The starting design is a helical minibinder of 78 residues that rests its third and fourth helices against a cell wall galactomannoprotein from Ophiocordyceps sinensis.

Target sequence: MKLFAPIALCLASSVFAAPNIDPTDSFVMAEVMSSIQSAVDSFAATVSDIPNKGTNDLTTKGKALASTIKSGATRVQSSPSLPLDQALKLVPEFDKVQDRVTSVEKELFAQLPAIQAAEQCVPVRNMVEEILQSTMDCLEVALPKIPALGQPLATMKIAEVTKTLHNMKDDFAPGKC

Starting binder: PSEAEERIEELLQEYVEAKKNGDEEGAERVKEELKEEAYRHGLNVEELVKILLNHMPKSEEGSAIVVELILELIEEEQ

Here is the predicted structure of the unmutated complex.
Amino acid sequence: MKLFAPIALCLASSVFAAPNIDPTDSFVMAEVMSSIQSAVDSFAATVSDIPNKGTNDLTTKGKALASTIKSGATRVQSSPSLPLDQALKLVPEFDKVQDRVTSVEKELFAQLPAIQAAEQCVPVRNMVEEILQSTMDCLEVALPKIPALGQPLATMKIAEVTKTLHNMKDDFAPGKC
Amino acid sequence: PSEAEERIEELLQEYVEAKKNGDEEGAERVKEELKEEAYRHGLNVEELVKILLNHMPKSEEGSAIVVELILELIEEEQ
């Protein structure tokens, strides 16, 4: 009877003898990034389709993007800090999102006459503000998860996406739209 | 900055330019020079990575090149 207790303890120990890095922590940040990428792609598709379908789905997809970012921020806030190598592996994925957001900003601005004609300036302006605010909130909780050595690079990348979103807000400011 | 950090920064700039120009043989040579310079000054990989991160290019292309280099250096140490 007593001999089984040492064996069970050894088996429990071997379950956690694996890598120094917690795969669940890197999965959370990677999953959040992937979810945001998918929501950006969905929003971008509605922007590109404005010539064919008008602005019917625009604010719905933009609010879905903001909601995805807010949900991601909650998951990131409760996750542990990342090791430096895992944080660095997210840089190419962040750059892809930044490139996509830049393209979306340009496409959305090109549709300004259609948005004005549909009397959608205020709804689009409010949508852009929701996306901007949810992004700033997410980045505020994400930055502390980056190791100190990675903070200068992360700050530089954050400034780039933040500038793009402020440009999008300015594109639809009162007096322009 | 120290003499080691200045030389490493120069080599980093050469590495980034070689990669931008598609000069993979030149980039590999500069990478080996970078590792030799770190060794000459008694820098471990962590200390070298700190220097590289402190001299990150501001462009997206340049910073992606340096990030990839750092990941390679970390993996090679293991």

On the binder's third helix, Lys50 and Leu53 lie against target Leu149, and Met56 in the following loop meets target Leu153. On its fourth helix, Val67 touches target Leu88, while Leu71 sits against target Asp85, Leu88 and Lys89. All structures and binding outcomes here are computed, not measured.

The first step is V49K/M56F/S63E, whose predicted binding is far weaker than that of the starting design. Phenylalanine replaces the flexible methionine on target Leu153, and charges enter two positions that had no stable contact. The variant cannot be placed reliably, and no single substitution can be blamed.

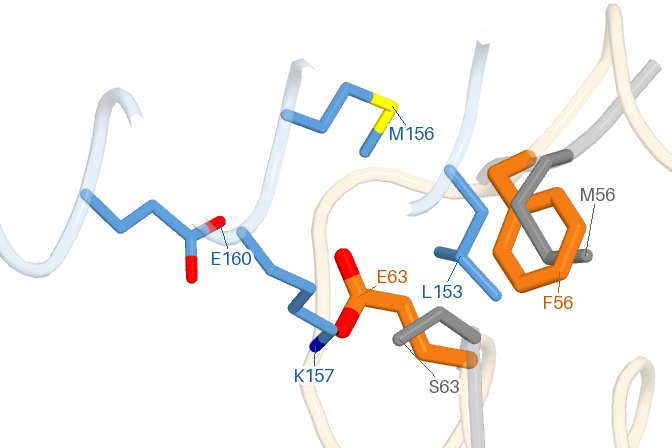
S63E and M56F are shown with old side chains in gray, new ones in orange, and target Leu153, Met156, Lys157 and Glu160 in blue. Only one of the repeated predictions is pictured each time, with dashes for its possible hydrogen bonds; the text goes by what most predictions agree on, which may be fewer bonds.

What L71V does to modelled binding is weaken it greatly, leaving no dependable pose. Valine is still hydrophobic, but it is shorter and less suited to a helix, and probably cannot match leucine's reach across target Asp85, Leu88 and Lys89.

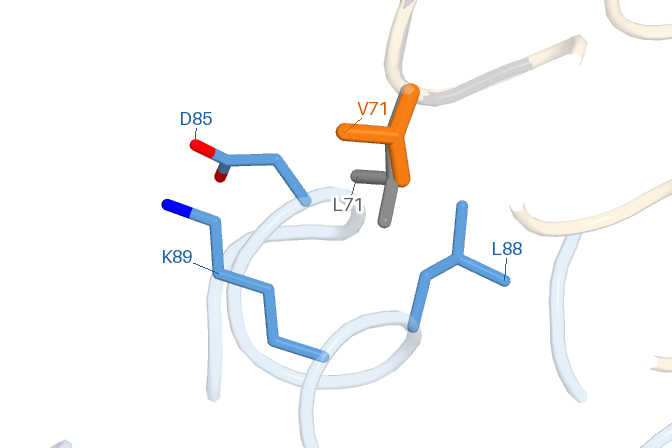
L71V is laid onto the earlier pose beside target Asp85, Leu88 and Lys89.

For L53F, predicted affinity falls. The ring keeps leucine's contact with target Leu149 and adds target Leu84, Leu88 and Gly150, while the binder shifts and its Ile74 meets target Phe16. The added bulk may gain these contacts at the expense of overall fit.

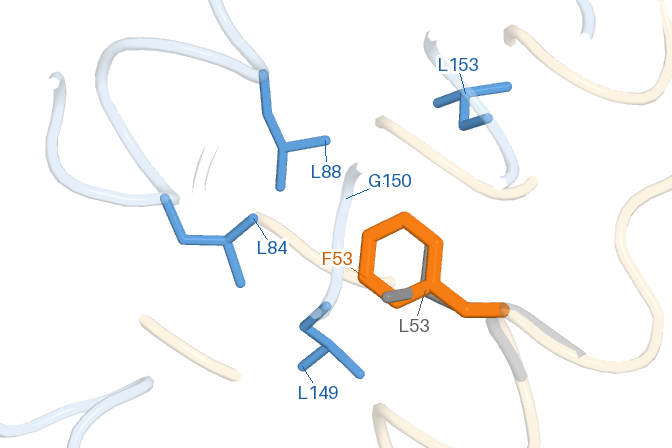
L53F appears with target Leu84, Leu88, Leu149 and Gly150, the old binder laid onto the new pose.

The V49K/E60T variant is likely to bind far less avidly than the starting design, and its placement is uncertain. Binder Val49 had no stable contact and Glu60 only grazed target Asp95, so lost contacts explain little. V49K is shared with the first step, which makes it suspect without isolating it.

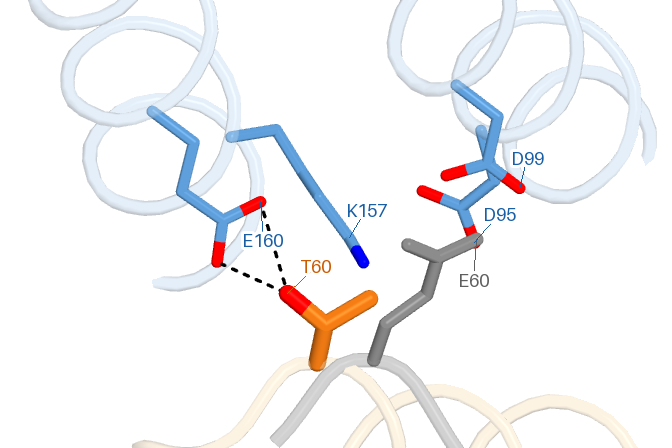
E60T is shown near target Asp95, Asp99, Lys157 and Glu160.

Introduced into the starting design, E60R produces a predicted gain in binding, and the variant becomes the current lead. Where glutamate brushed target Asp95, arginine forms salt bridges with target Asp95, Asp99 and Glu160. Matching this acidic patch apparently outweighs repulsion from nearby target Lys157. The pose also shifts, bringing binder Ile74 against target Asp85.

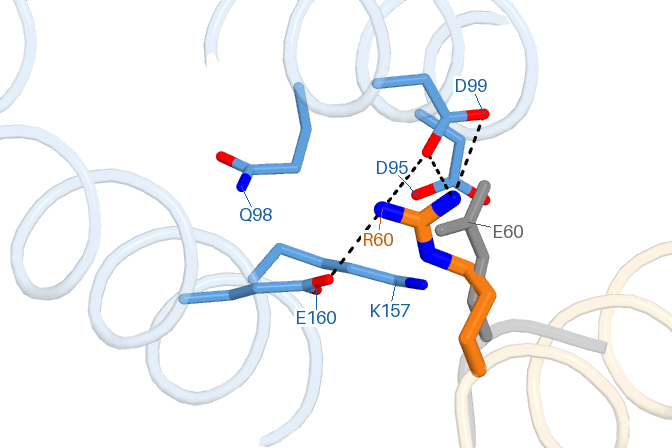
E60R is shown among target Asp95, Gln98, Asp99, Lys157 and Glu160.

One would expect K50R/R60K/S63Y to bind much more weakly than the current lead. In a shifted pose, binder Arg50 still lies on target Leu149, but Lys60 keeps only the salt bridge to target Asp99. Binder Tyr63 retains serine's hydrogen bond to target Lys157, adds one to target Asp95 and presses against target Met156 and Lys157. Either lost charge pairing or the bulky ring could be responsible.

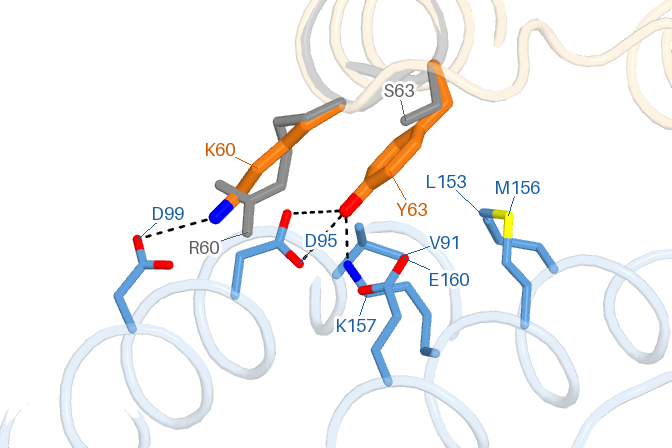
R60K and S63Y appear with target Asp95, Asp99, Met156 and Lys157, the old binder laid onto the new pose.

Next is E9K/R60A/I74R, whose computed binding is far weaker than that of the current lead. It removes the salt bridges of binder Arg60, puts a charge where Ile74 lay against target Asp85, and reverses a charge away from the interface. No reliable pose emerges, and the effects cannot be separated.

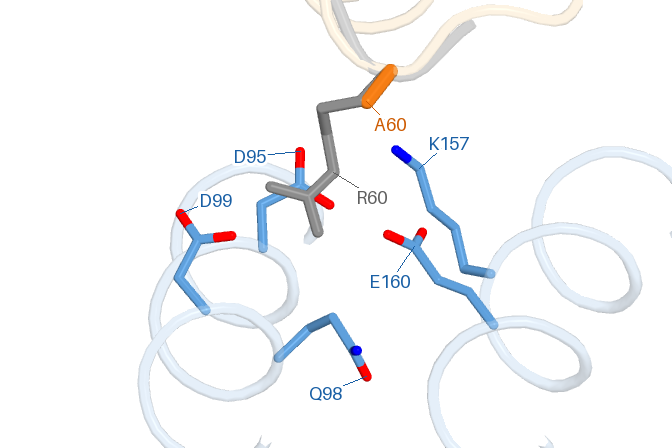
R60A is laid onto the earlier pose near target Asp95, Asp99 and Glu160.

The predicted effect of A64P/Q78K is to weaken binding. As the pose shifts, the previously unengaged binder position 78 forms a salt bridge with target Asp85, and binder Lys58 settles on target Met156. Binder Pro64 only skims target Asp95, as alanine did, but proline may disturb the fourth helix enough to outweigh these additions.

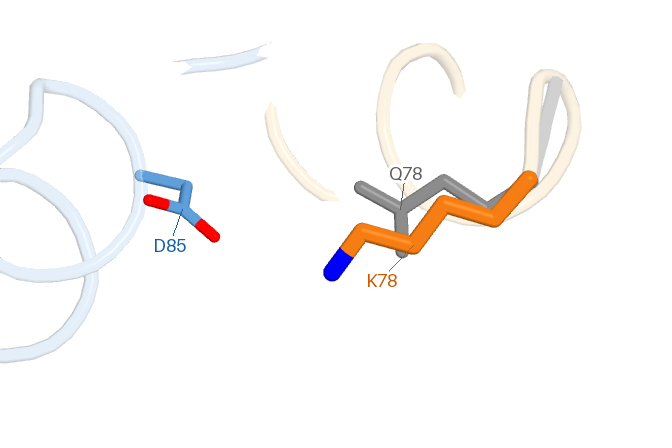
Q78K appears with target Asp85, the old binder laid onto the new pose.

For V49I/K58S/R60A, predicted affinity rises, and all three substitutions pass into the current lead. The binder docks differently. Its residue 49 goes from grazing target Leu84 to resting on target Leu149, and its residue 58 trades a faint contact with target Met156 for one with target Asp95. Binder Ala60 gives up the salt bridges and lies against target Lys96. Arginine's advantage may therefore belong to the earlier pose, although no substitution here can be credited alone.

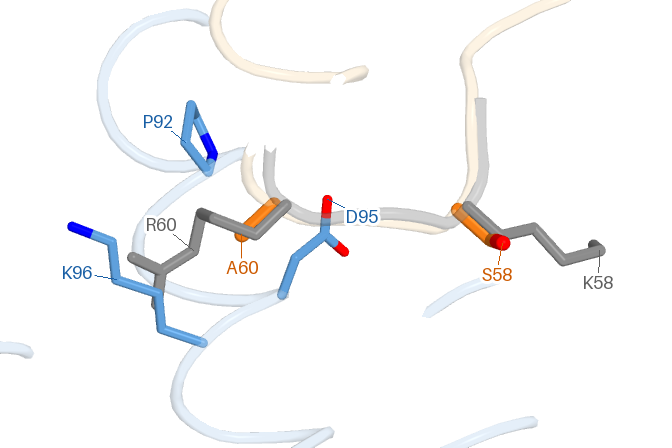
R60A and K58S appear with target Pro92, Asp95 and Lys96, the old binder laid onto the new pose.

The E6R variant is expected to bind about as well as the current lead and is not kept. Neither side chain at this position on the binder's first helix makes lasting contact with the target.

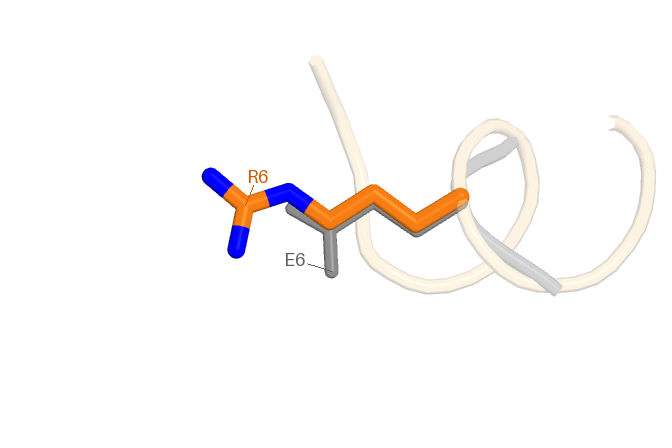
E6R is shown with the old binder laid onto the new pose and no target residue in range.

Introduced into the current lead, M56W/I70W/I74Y produces a large loss in modelled binding. Binder Trp56 stays on target Leu153, Trp70 extends from target Leu88 to Leu84 as well, and Tyr74 loses isoleucine's light touch on those last two leucines. The binder shifts, moving its Leu53 from target Leu149 to Leu153. Together, the aromatic rings seem too bulky for the previous fit.

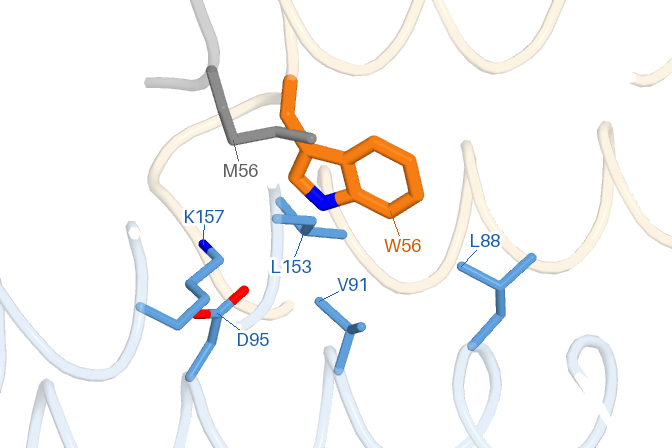
M56W is shown with target Leu88, Val91, Asp95, Leu153 and Lys157.

One would expect S59N/I74M to bind more tightly, and it becomes the current lead. Binder Asn59 only brushes target Asp95, as serine did. Binder Met74, however, lies against target Leu84 and Asp85, whereas isoleucine scarcely reached target Leu84 and Leu88. Methionine's flexible length is the likelier explanation, though it is not tested alone.

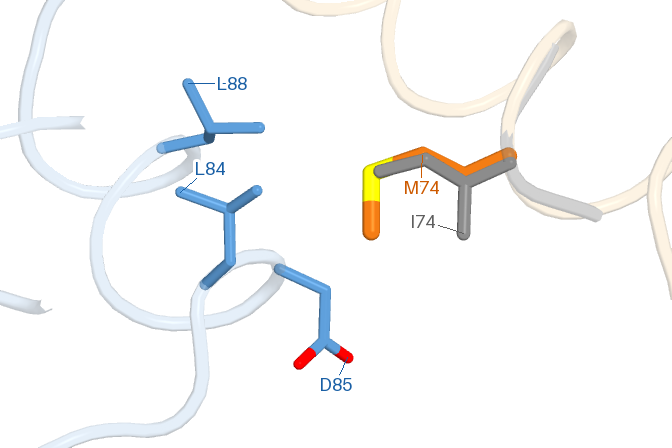
I74M is shown beside target Leu84, Asp85 and Leu88.

With Y15F/K20R, computed binding is on par with that of the current lead, which stays unchanged. Both are conservative substitutions on the binder's first helix, with no stable target contact before or after.

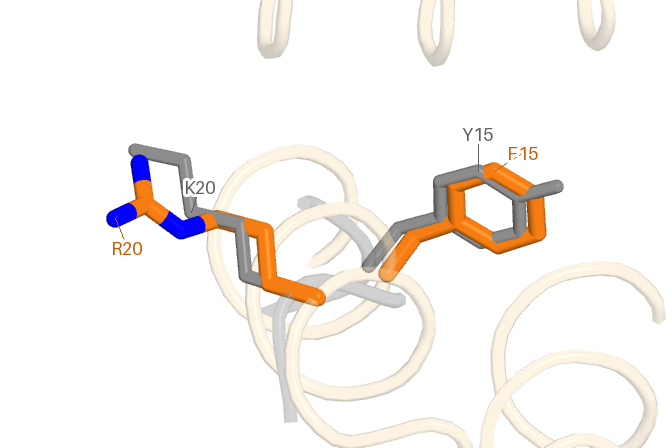
Y15F and K20R are shown with no target residue close enough to draw.

Q13E is predicted to leave binding as it is, and is not carried forward. It adds a negative charge to the binder's first helix, where neither glutamine nor glutamate engages the target.

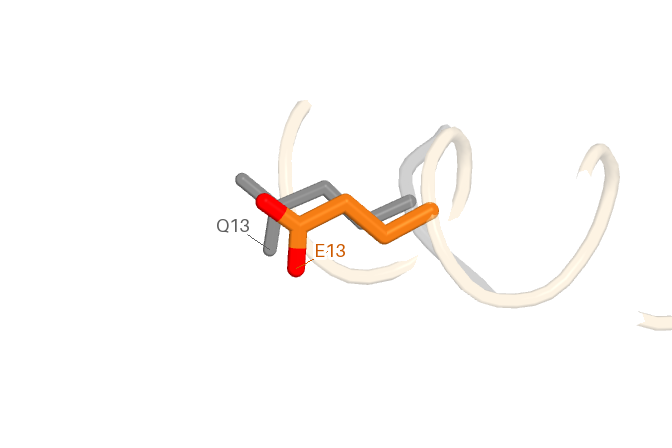
Q13E is shown with no target residue nearby.

For L71F, predicted affinity falls sharply relative to the current lead. Phenylalanine touches target Asp85, Leu88 and Lys89 just as leucine does, but the pose shifts: binder Val67 loses target Val91, Ile70 loses target Leu88, and Met74 loses target Leu84. The ring probably props the fourth helix away from the surface.

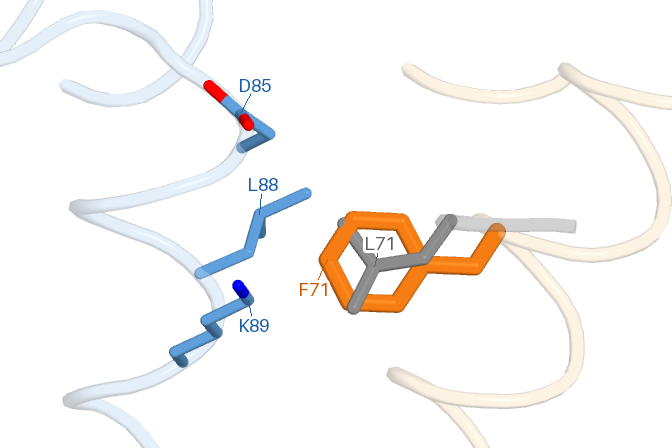
L71F is shown against target Asp85, Leu88 and Lys89.

The best design overall carries V49I/K58S/S59N/E60A/I74M relative to the start. It is predicted to bind far more strongly than the starting design, with a confidently modelled interface.

Final binder: PSEAEERIEELLQEYVEAKKNGDEEGAERVKEELKEEAYRHGLNVEELIKILLNHMPSNAEGSAIVVELILELMEEEQ

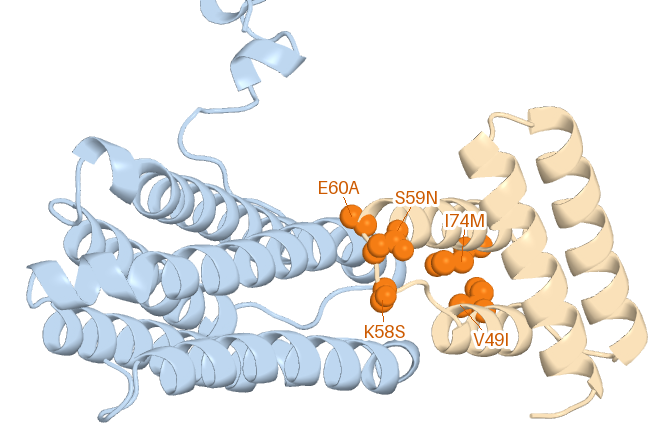
The whole final complex shows the target in pale blue, the binder in pale orange, and side chains that differ from the start as orange spheres.

The predictions favor a binder that covers this target's leucine-rich surface with medium-sized, nonaromatic side chains. Binder Ile49 and Leu53, flanked by Glu46 and Lys50, gather around target Leu149, while binder Met56 covers target Val91 and Leu153. Binder Val67, Ile70 and Leu71 converge on target Leu88, and a flexible Met74 extends the patch to target Leu84 and Asp85. Leucine at position 71 is the clearest preference, since both a smaller and a larger replacement fare much worse.

At the polar edge, the favored pose uses small binder residues: Ala60 against target Asp95 and Lys96, Ser63 hydrogen-bonded to target Asp95, and Ala64 on target Pro92. Arginine at position 60 improves on glutamate, but the best design does without its salt bridges. The predictions argue against phenylalanine at binder positions 53 and 71. With less certainty, because they appear only in combinations, they also disfavor lysine at 49, proline at 64 and aromatic rings at 56, 63, 70 and 74. Substitutions confined to the first helix bring no predicted benefit.